The starting design was a nanobody of 121 residues, and the calculation could not settle on how it sat against its target, an immunity protein 40 domain-containing protein from Moraxellaceae. All structures and outcomes here were computed, reflecting the predicted quality of the interface with no experiment behind them.

Target sequence: MPIELIQDFFVLCNDEKILILGGDIYEKLQDGQFVATYDNWYYEGYNFSESIEMANIYLNKLNEENLYVSFILNN

Starting nanobody: EVQLVESGGRLVRTGGSLRLSCAASGDISNIILMGWFRQAPGKEREVVAEIGLSYGVTWHADFVKGRFTISRDNAKNTVYLQMNSLKPEDTAVYYCAAQSRFHVALRFDHWGQGTQVTVSS

The two are predicted to dock like this:
């Protein structure tokens, strides 16, 4: 998921009460390949709104334009 | 409109402590995150710490872990940065910042004027 779509995704998760368990960060290279950055986070609680807040804090520190996020979800 | 006003920056000696405050006012109901940034002369602005306003989830940059602590007083709409074991490298202008829920690109969209912290040897 491109970083600029993340706020719309957070709104969806809040509306659907989706638990964000964590995510992995990828970098898109100039030739279109994706490489792992080995940046990631985990949420081990049970509160969907708290999981969204944790994800937002983690992702908001990233300032690169070519980053993509792969979320790990639980309904 | 949201207004952020920092205070508490001053000259301190190496090893000293300082607490910065950021008072938020105006239409703050849509603010979901607050944070502290710093910018030293000739360097890029860098994130120091963040706090979520609903659940109080915190994050601190590795270069300040164990020394700085972000916290919040919900009753006063105020965020703090407790700065301990200060080093000359911590000398910078410290900015308070806030993210509204309307921010499309996960950016802090409200900024204070900054407060100067100077750490002498």
């Amino acid at each position: 998921m491109p970083i600029e779509l993340i706020q719309d995704f957070f709104v969806l998760c809040n509306d659907e009460k989706i638990l964000i368990l964590g995510g992995d960060i990828y970098e898109k290279l100039q030739d279109g390949q994706f490489v792992a950055t080995y940046d990631n986070w985990y949420y081990e609680g049970y509160n969907f709104s708290e999981s969204i807040e944790m994800a937002n804090i983690y992702l908001n520190k990233l300032n690169e334009e070519n980053l993509y996020v792969s979320f790990i979800l639980n309904n | 409109e949201v207004q952020l006003v920092e205070s508490g920056g001053r000259l301190v000696r190496t090893g000293g402590s300082l607490r910065l405050s950021c008072a938020a006012s105006g239409d703050i109901s849509n603010i979901i995150l607050m944070g502290w940034f710093r910018q030293a002369p000739g360097k890029e602005r860098e994130v120091v710490a963040e706090i979520g306003l609903s659940y109080g989830v915190t994050w601190h940059a590795d270069f300040v872990k164990g020394r700085f602590t972000i916290s919040r007083d919900n009753a006063k709409n105020t965020v703090y940065l407790q700065m301990n074991s200060l080093k000359p490298e911590d000398t910078a202008v410290y900015y308070c910042a806030a993210q509204s829920r309307f921010h499309v690109a996960l950016r802090f969209d409200h900024w204070g004027q900054g407060t100067q912290v100077t750490v002498s040897s």

Residues are numbered sequentially along each chain, not by an antibody scheme, and CDR1, CDR2 and CDR3 are the nanobody's three variable loops. Each round began from the best design so far and was compared with it.

The first round made the mutation Y55R in CDR2, and the variant was predicted to bind worse. An aromatic ring gave way to a long, positively charged side chain. Neither version had a reliable position on the target, so no contact could explain the difference, and Tyr55 stayed.

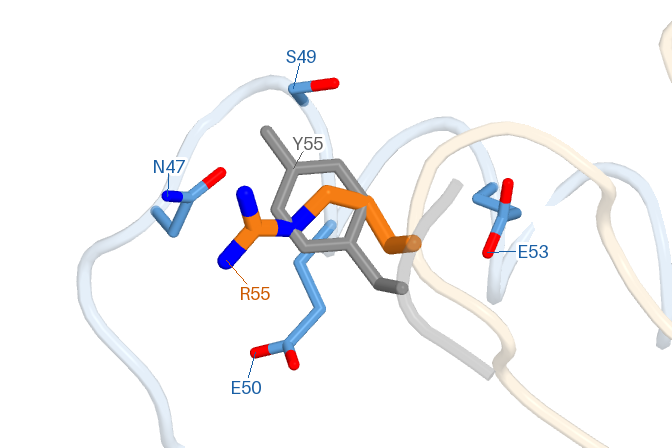
Y55R, with the old side chain in gray, the new one in orange, and target residues Asn47, Ser49, Glu50 and Glu53 in blue. The close-ups each come from a single predicted structure, whose polar contacts are dashed; the text goes by what most predictions agree on, which may be fewer bonds.

Round two combined S54R and V57K, and the pair was disfavored by the calculation. Two small, neutral CDR2 side chains became long and positive. The placement remained uncertain, the effects of the two could not be separated, and both were dropped.

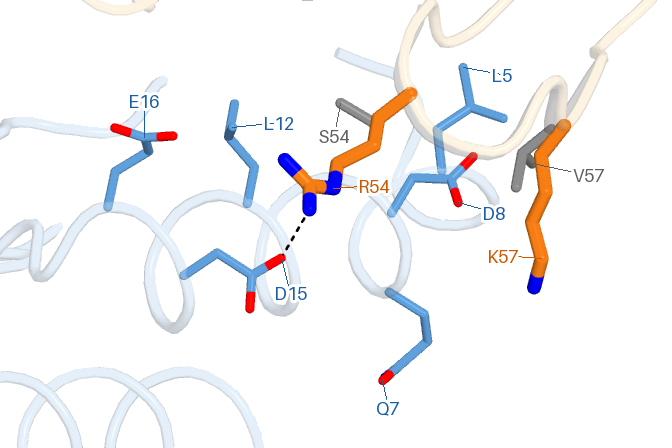
S54R and V57K, with the old binder laid onto the new pose, and target Leu5, Gln7, Asp8, Leu12, Asp15 and Glu16.

In round three, Y55N was computed to be unfavorable. This time the ring was exchanged for a small polar amide, again without a pose trustworthy enough to interpret. The starting design remained the best so far.

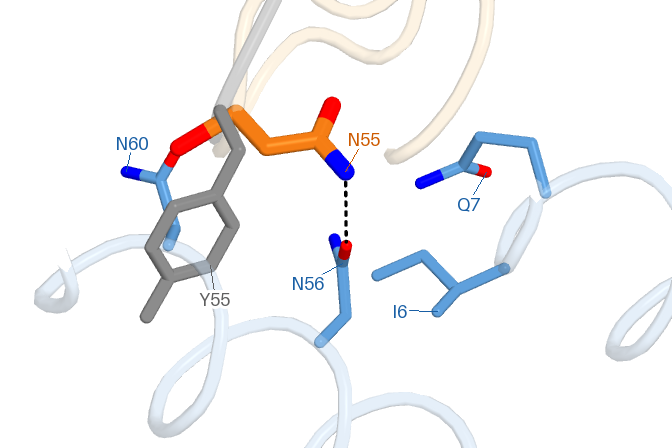
Y55N, with the old binder laid onto the new pose, and target Ile6, Gln7, Asn56 and Asn60.

Round four tried G56A, also in CDR2, and the result was predicted to bind better. The nanobody now took a defined position, with the backbone of Ala56 hydrogen-bonded to Glu53 on a target helix. Glycine can make the same backbone bond, so the methyl group probably acted indirectly, perhaps by limiting the shapes open to the loop. G56A was carried forward.

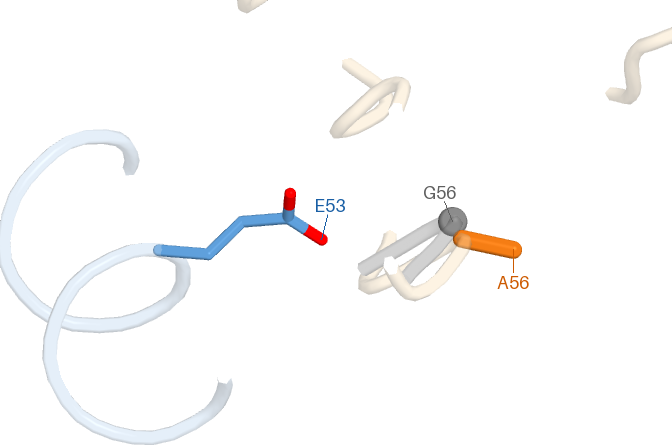
G56A, shown with target Glu53.

H103N, in round five, left predicted binding about the same. In CDR3, His103 had rested against target Gln7 and formed a hydrogen bond with it, whereas Asn103 only grazed that residue. The histidine's contact therefore seemed to bring little net benefit in this design. The mutation was not kept.

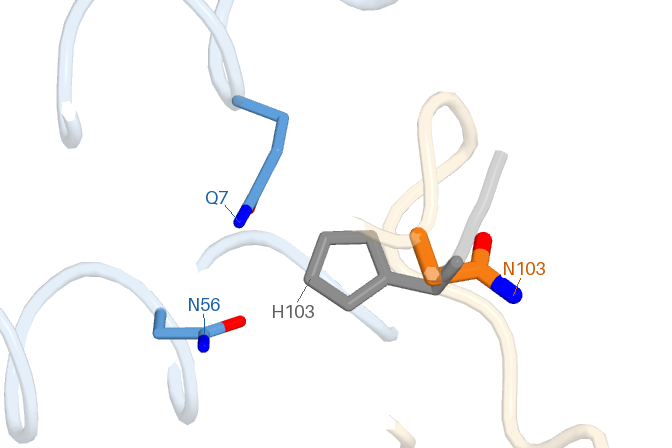
H103N, shown with target Gln7 and Asn56.

Round six paired I32N in CDR1 with H103S in CDR3, giving a design expected to be a far stronger binder. Ile32 had only brushed target Glu53 and Asn56, but Asn32 formed a hydrogen bond to target Gln7. Ser103 preserved the histidine's hydrogen bond to Gln7 with less bulk, and the binder's Gln99 and the backbone of Ser100 gained bonds to it too. Some packing was lost, between binder Glu50 and target Ile57 and between binder Tyr55 and target Ser49 and Glu53.

A glutamine amide can both donate and accept hydrogen bonds, so surrounding Gln7 with polar partners plausibly outweighed those losses. Neither mutation was tested alone, and the two went forward together.

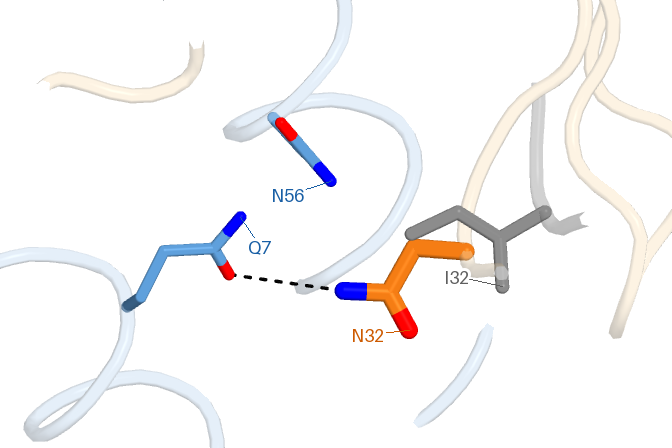
I32N, shown with target Gln7 and Asn56.

In round seven, Y55L was computed to be roughly neutral. Tyr55 had lain against target Asn47 and Glu50, while Leu55 lay against Ser49 and Glu50 and kept the backbone bond to target Glu53. The nearby binder residue Leu53 lost its own backbone bond to Glu53. The aromatic ring appeared dispensable here, but with nothing gained, tyrosine stayed.

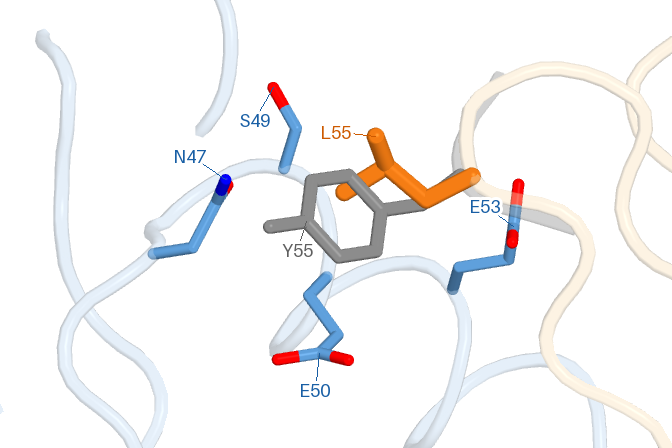
Y55L, shown with target Asn47, Ser49, Glu50 and Glu53.

Round eight introduced V57N, which was strongly disfavored by the calculation. Val57 had nestled against target Glu53, Met54 and Ile57 while its backbone bonded to Glu53. With asparagine, the nanobody could no longer be placed reliably. The two side chains are similar in size, which suggested that the trouble was a polar amide facing nonpolar methionine and isoleucine. Valine was retained.

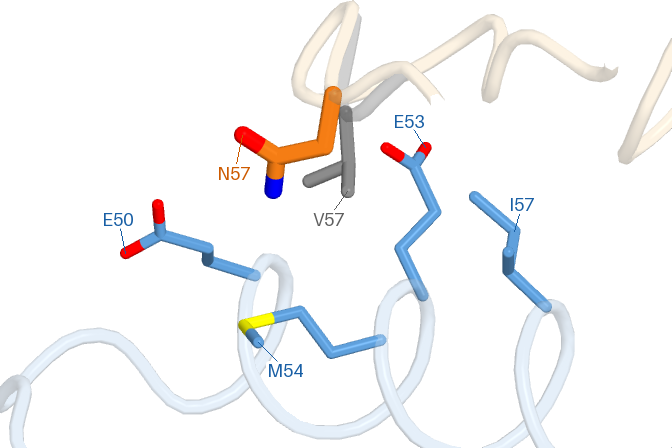
V57N, with the variant laid onto the earlier design's pose, and target Glu50, Glu53, Met54 and Ile57.

With Q99L in round nine, the design was predicted to bind far worse. Gln99 in CDR3 had linked two helical stretches of the target through hydrogen bonds to Gln7 and Asn56. A leucine side chain can form neither bond, which may be why the variant had no dependable pose. It was set aside.

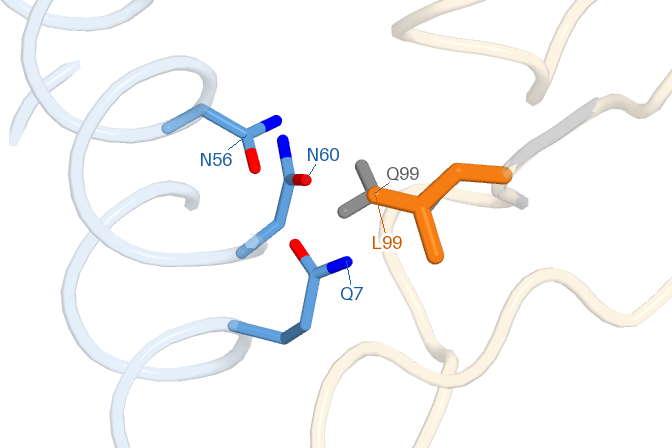
Q99L, with the variant laid onto the earlier design's pose, and target Gln7, Asn56 and Asn60.

Round ten's mutation, Y55K, was neither favored nor disfavored by the calculation. Like leucine, lysine traded the contact with target Asn47 for one with Ser49, stayed against target Glu50 and kept the backbone bond to Glu53. Despite those acidic neighbors, its positive charge produced no salt bridge. The design from round six remained the best so far.

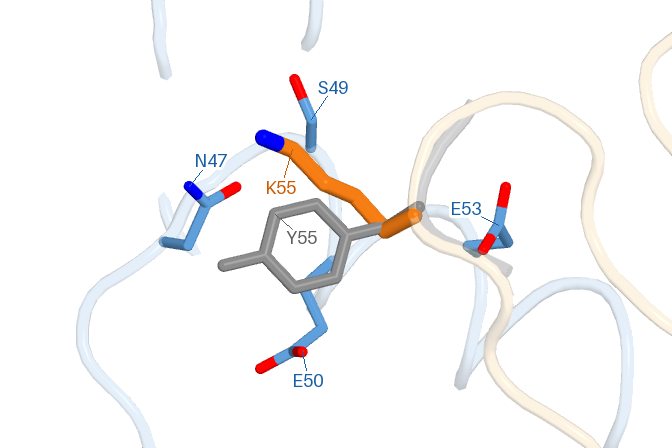
Y55K, shown with target Asn47, Ser49, Glu50 and Glu53.

In round eleven, R107H in CDR3 was computed to be highly unfavorable. Arg107 had made no lasting contact with the target, while His107 gained a backbone bond to target Asn60, and binder Tyr55 added packing on target Ser49 and Glu53. However, the binder's Asn32, Gln99 and Ser100 all lost their bonds to target Gln7. The arginine, which was kept, may have supported the loop shape that brought those partners together.

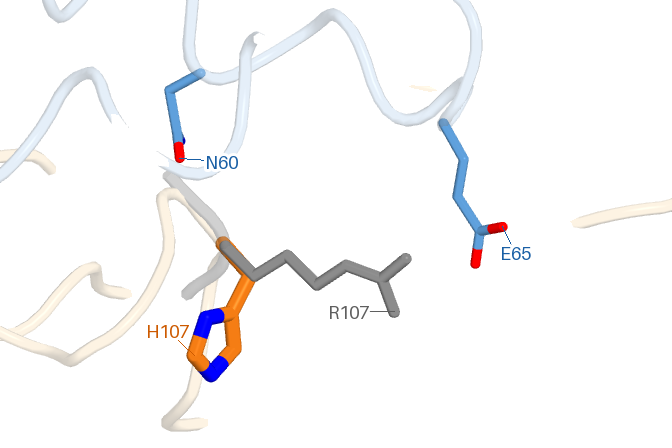
R107H, shown with target Asn60 and Glu65.

Round twelve joined Y55G with Q99K, and the variant was expected to be a much weaker binder. Glycine removed the side chain that had leaned on target Asn47 and Glu50, and lysine replaced the amide that had bonded to target Gln7 and Asn56. No clear pose remained. A looser CDR2, a disturbed polar network or both could have been responsible, and neither mutation was kept.

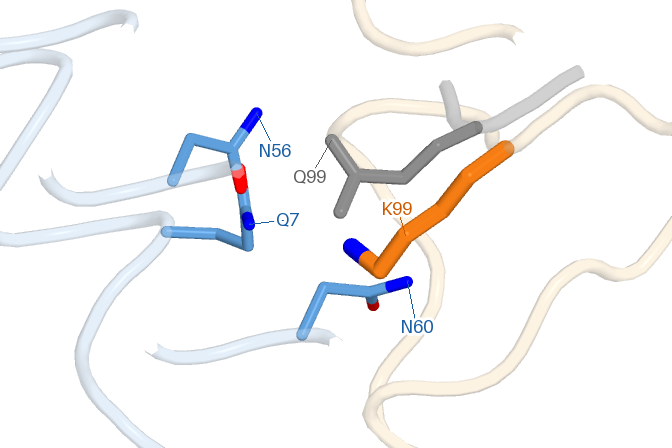
Q99K, shown with target Gln7, Asn56 and Asn60.

Round thirteen made A56G, restoring the original glycine, and was favored by the calculation. The backbone bond from this position to target Glu53 persisted, while binder Tyr55 gained packing against target Ser49 and binder Val57 against target Glu50. Alanine had helped in round four, so the preference depended on the rest of the design. Possibly, once Asn32 and Ser103 were in place, a more pliable loop could settle closer to the helix. This became the best design so far.

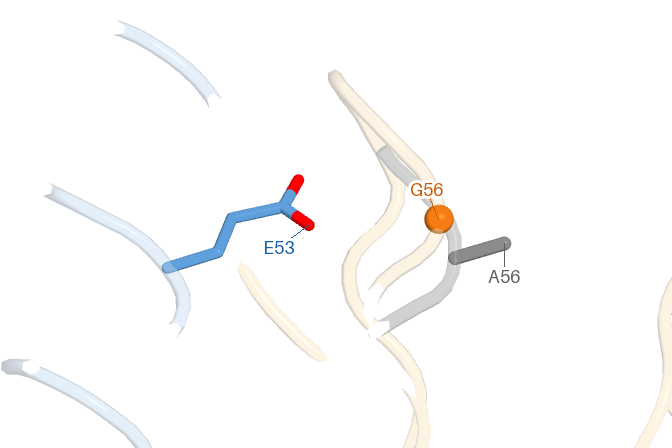
A56G, shown with target Glu53.

In round fourteen, L106Y in CDR3 was predicted to bind worse. Leu106 had fitted among target Ile6, Gln7, Phe10, Leu59 and Asn60, touching both helical stretches. Tyrosine kept Leu59 and Asn60 but otherwise reached to target Ile3 and Leu62, and bonded to the backbone of Glu64. The binder's Gln99, Ser100 and Ser103 lost their bonds to Gln7. The larger ring probably did not fit the leucine's place and shifted the loop, and it was not adopted.

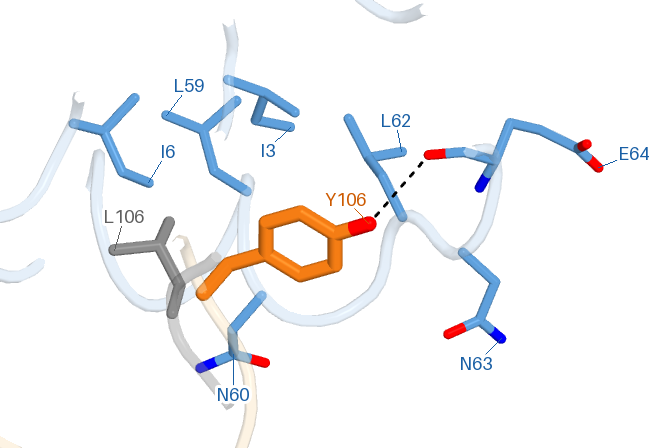
L106Y, shown with target Ile3, Ile6, Leu59, Asn60, Leu62 and Glu64.

G56A and R101F came together in round fifteen and were computed to be unfavorable. In CDR3, Arg101 had only skimmed target Gln7 and Val11, whereas Phe101 packed against Val11 and made a backbone bond to Gln7. Yet Ala56 now scarcely reached target Glu53, binder Val57 left target Glu50, and binder Asn32 and Gln99 lost their bonds to Gln7. Round thirteen had already shown alanine to be the poorer choice in this setting, so the phenylalanine's own effect remained unclear. Both were dropped.

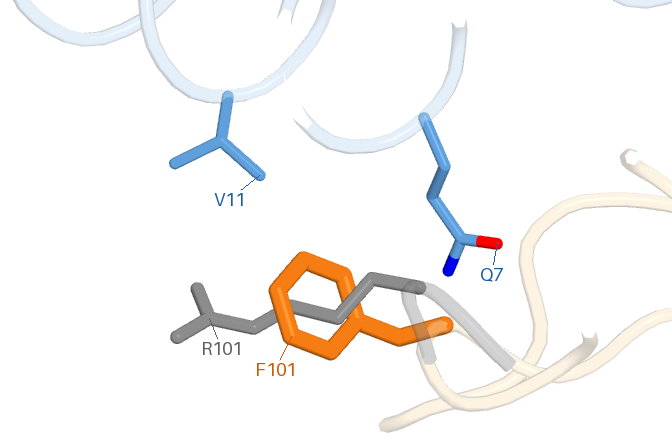
R101F, shown with target Gln7 and Val11.

Round sixteen combined Y55N with R101Y, and the calculation heavily disfavored the pair. Asn55 abandoned the tyrosine's site around target Glu50 and Glu53 and made only glancing contact with target Glu4, Leu5 and Asp8. Tyr101 lay against target Phe9 and Leu12. The binder's Asn32, Leu53 and Val57 lost contacts with target Gln7, Glu53 and Met54, respectively. Such different partners suggested that the whole nanobody had moved, though neither mutation could be singled out, and the variant was discarded.

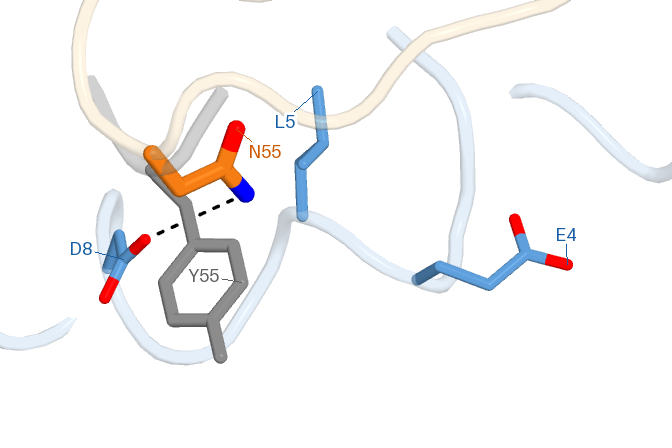
Y55N, with the old binder laid onto the new pose, and target Glu4, Leu5 and Asp8.

In round seventeen, E50N in CDR2 gave a design predicted to bind much worse. The binder's Glu50 had formed a hydrogen bond with target Asn60 and a salt bridge with target Lys61. Shorter and uncharged, asparagine made neither and only lightly touched Ile57 and Asn60. Binder Leu53 and Val57 also lost contacts, and new ones from Leu33 and Tyr55 did not compensate. Glutamate was retained, its reach and negative charge apparently well suited to the lysine.

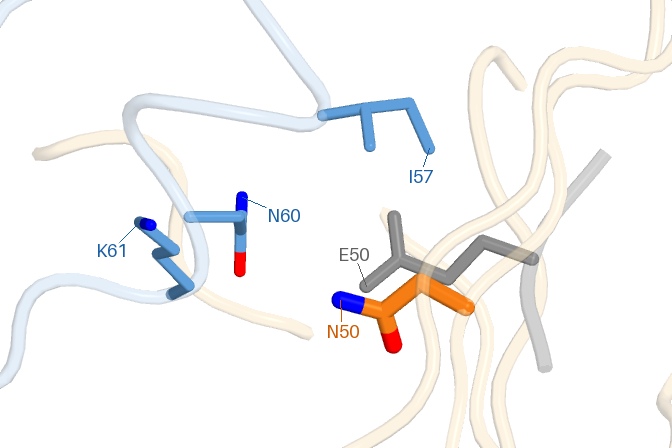
E50N, shown with target Ile57, Asn60 and Lys61.

Round eighteen made Y55R and W59D, both in CDR2, and was computed to be very unfavorable. Arg55 kept the tyrosine's contacts except target Asn47. Trp59 had covered target Ile57 and Lys61, while Asp59 still touched Ile57 and formed a salt bridge with Lys61. The binder's Glu50 lost its bridge to that same lysine, so one charge pair merely replaced another. Losing the broad tryptophan ring was a plausible cost, although Y55R, unfavorable in round one, may have contributed. Neither was kept.

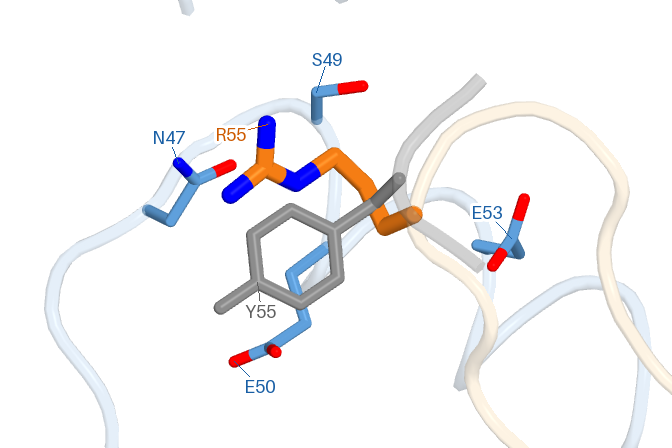
Y55R, shown with target Asn47, Ser49, Glu50 and Glu53.

In round nineteen, L33I with Q99K was expected to give a far weaker binder. In CDR1, Ile33 rested on target Asn56 and Ile57 as leucine had. Lys99 kept the bond to Asn56 but exchanged target Gln7 for Asn60. Despite some added packing, the binder also lost the bonds from Asn32 to target Gln7 and from Leu53 to target Glu53, along with the salt bridge to Lys61. A charged lysine side chain can only donate hydrogen bonds and may have been a poor substitute for glutamine, but Q99K was never tested alone. The pair was rejected.

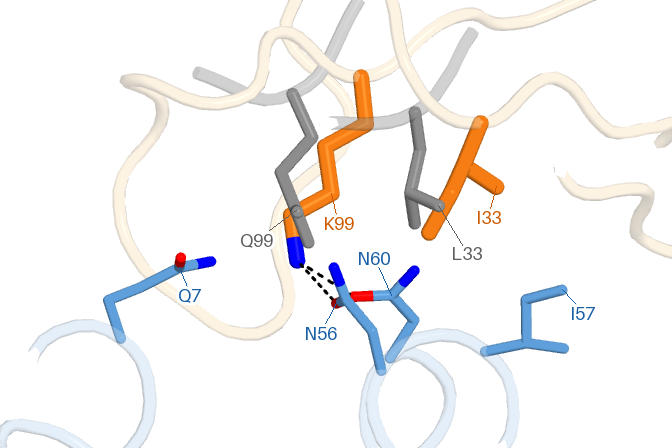
L33I and Q99K, shown with target Gln7, Asn56, Ile57 and Asn60.

The best design overall was the one from round thirteen. Because position 56 had returned to glycine, it differed from the start only by I32N and H103S. It had a confidently modelled interface and was predicted to bind far better than the starting nanobody.

Final sequence: EVQLVESGGRLVRTGGSLRLSCAASGDISNINLMGWFRQAPGKEREVVAEIGLSYGVTWHADFVKGRFTISRDNAKNTVYLQMNSLKPEDTAVYYCAAQSRFSVALRFDHWGQGTQVTVSS

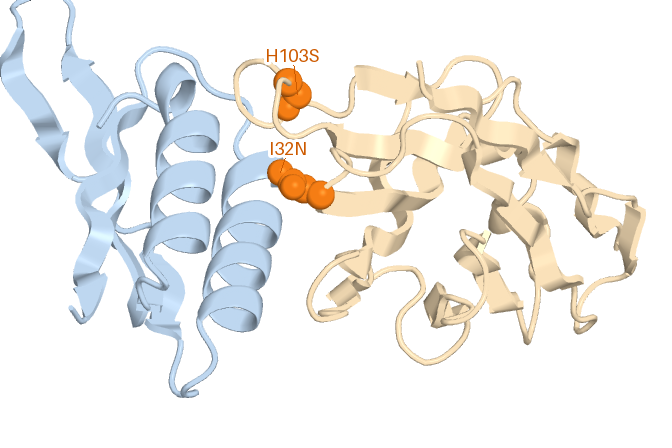
The whole final complex, with the target in pale blue, the binder in pale orange and the side chains that differ from the start as orange spheres.

Against this target, the predictions favored a binder that surrounded target Gln7 with neutral polar partners: Asn32, Ser103, the backbone of Ser100, and Gln99, which also reached target Asn56. They favored a CDR2 whose backbone, from Leu53 to Val57, bonded to target Glu53, with glycine at 56 once Asn32 and Ser103 were present. An acidic Glu50 on the binder served target Asn60 and Lys61. Nonpolar binder side chains completed the interface, with Val57 on target Met54 and Ile57, Leu33 and Trp59 also on Ile57, Trp59 and framework Val47 along Lys61, and Leu106 among Ile6, Phe10 and Leu59.

Binder position 55 was more forgiving, accepting leucine or lysine in place of tyrosine without predicted gain. The calculation disfavored a polar amide at 57, leucine at 99, a short neutral side chain at 50, a bulky ring at 106 and histidine in place of Arg107, even though that arginine had no steady hold on the target. More broadly, it disfavored new contacts that came at the expense of the hydrogen-bond network around target Gln7 or the salt bridge from binder Glu50 to target Lys61.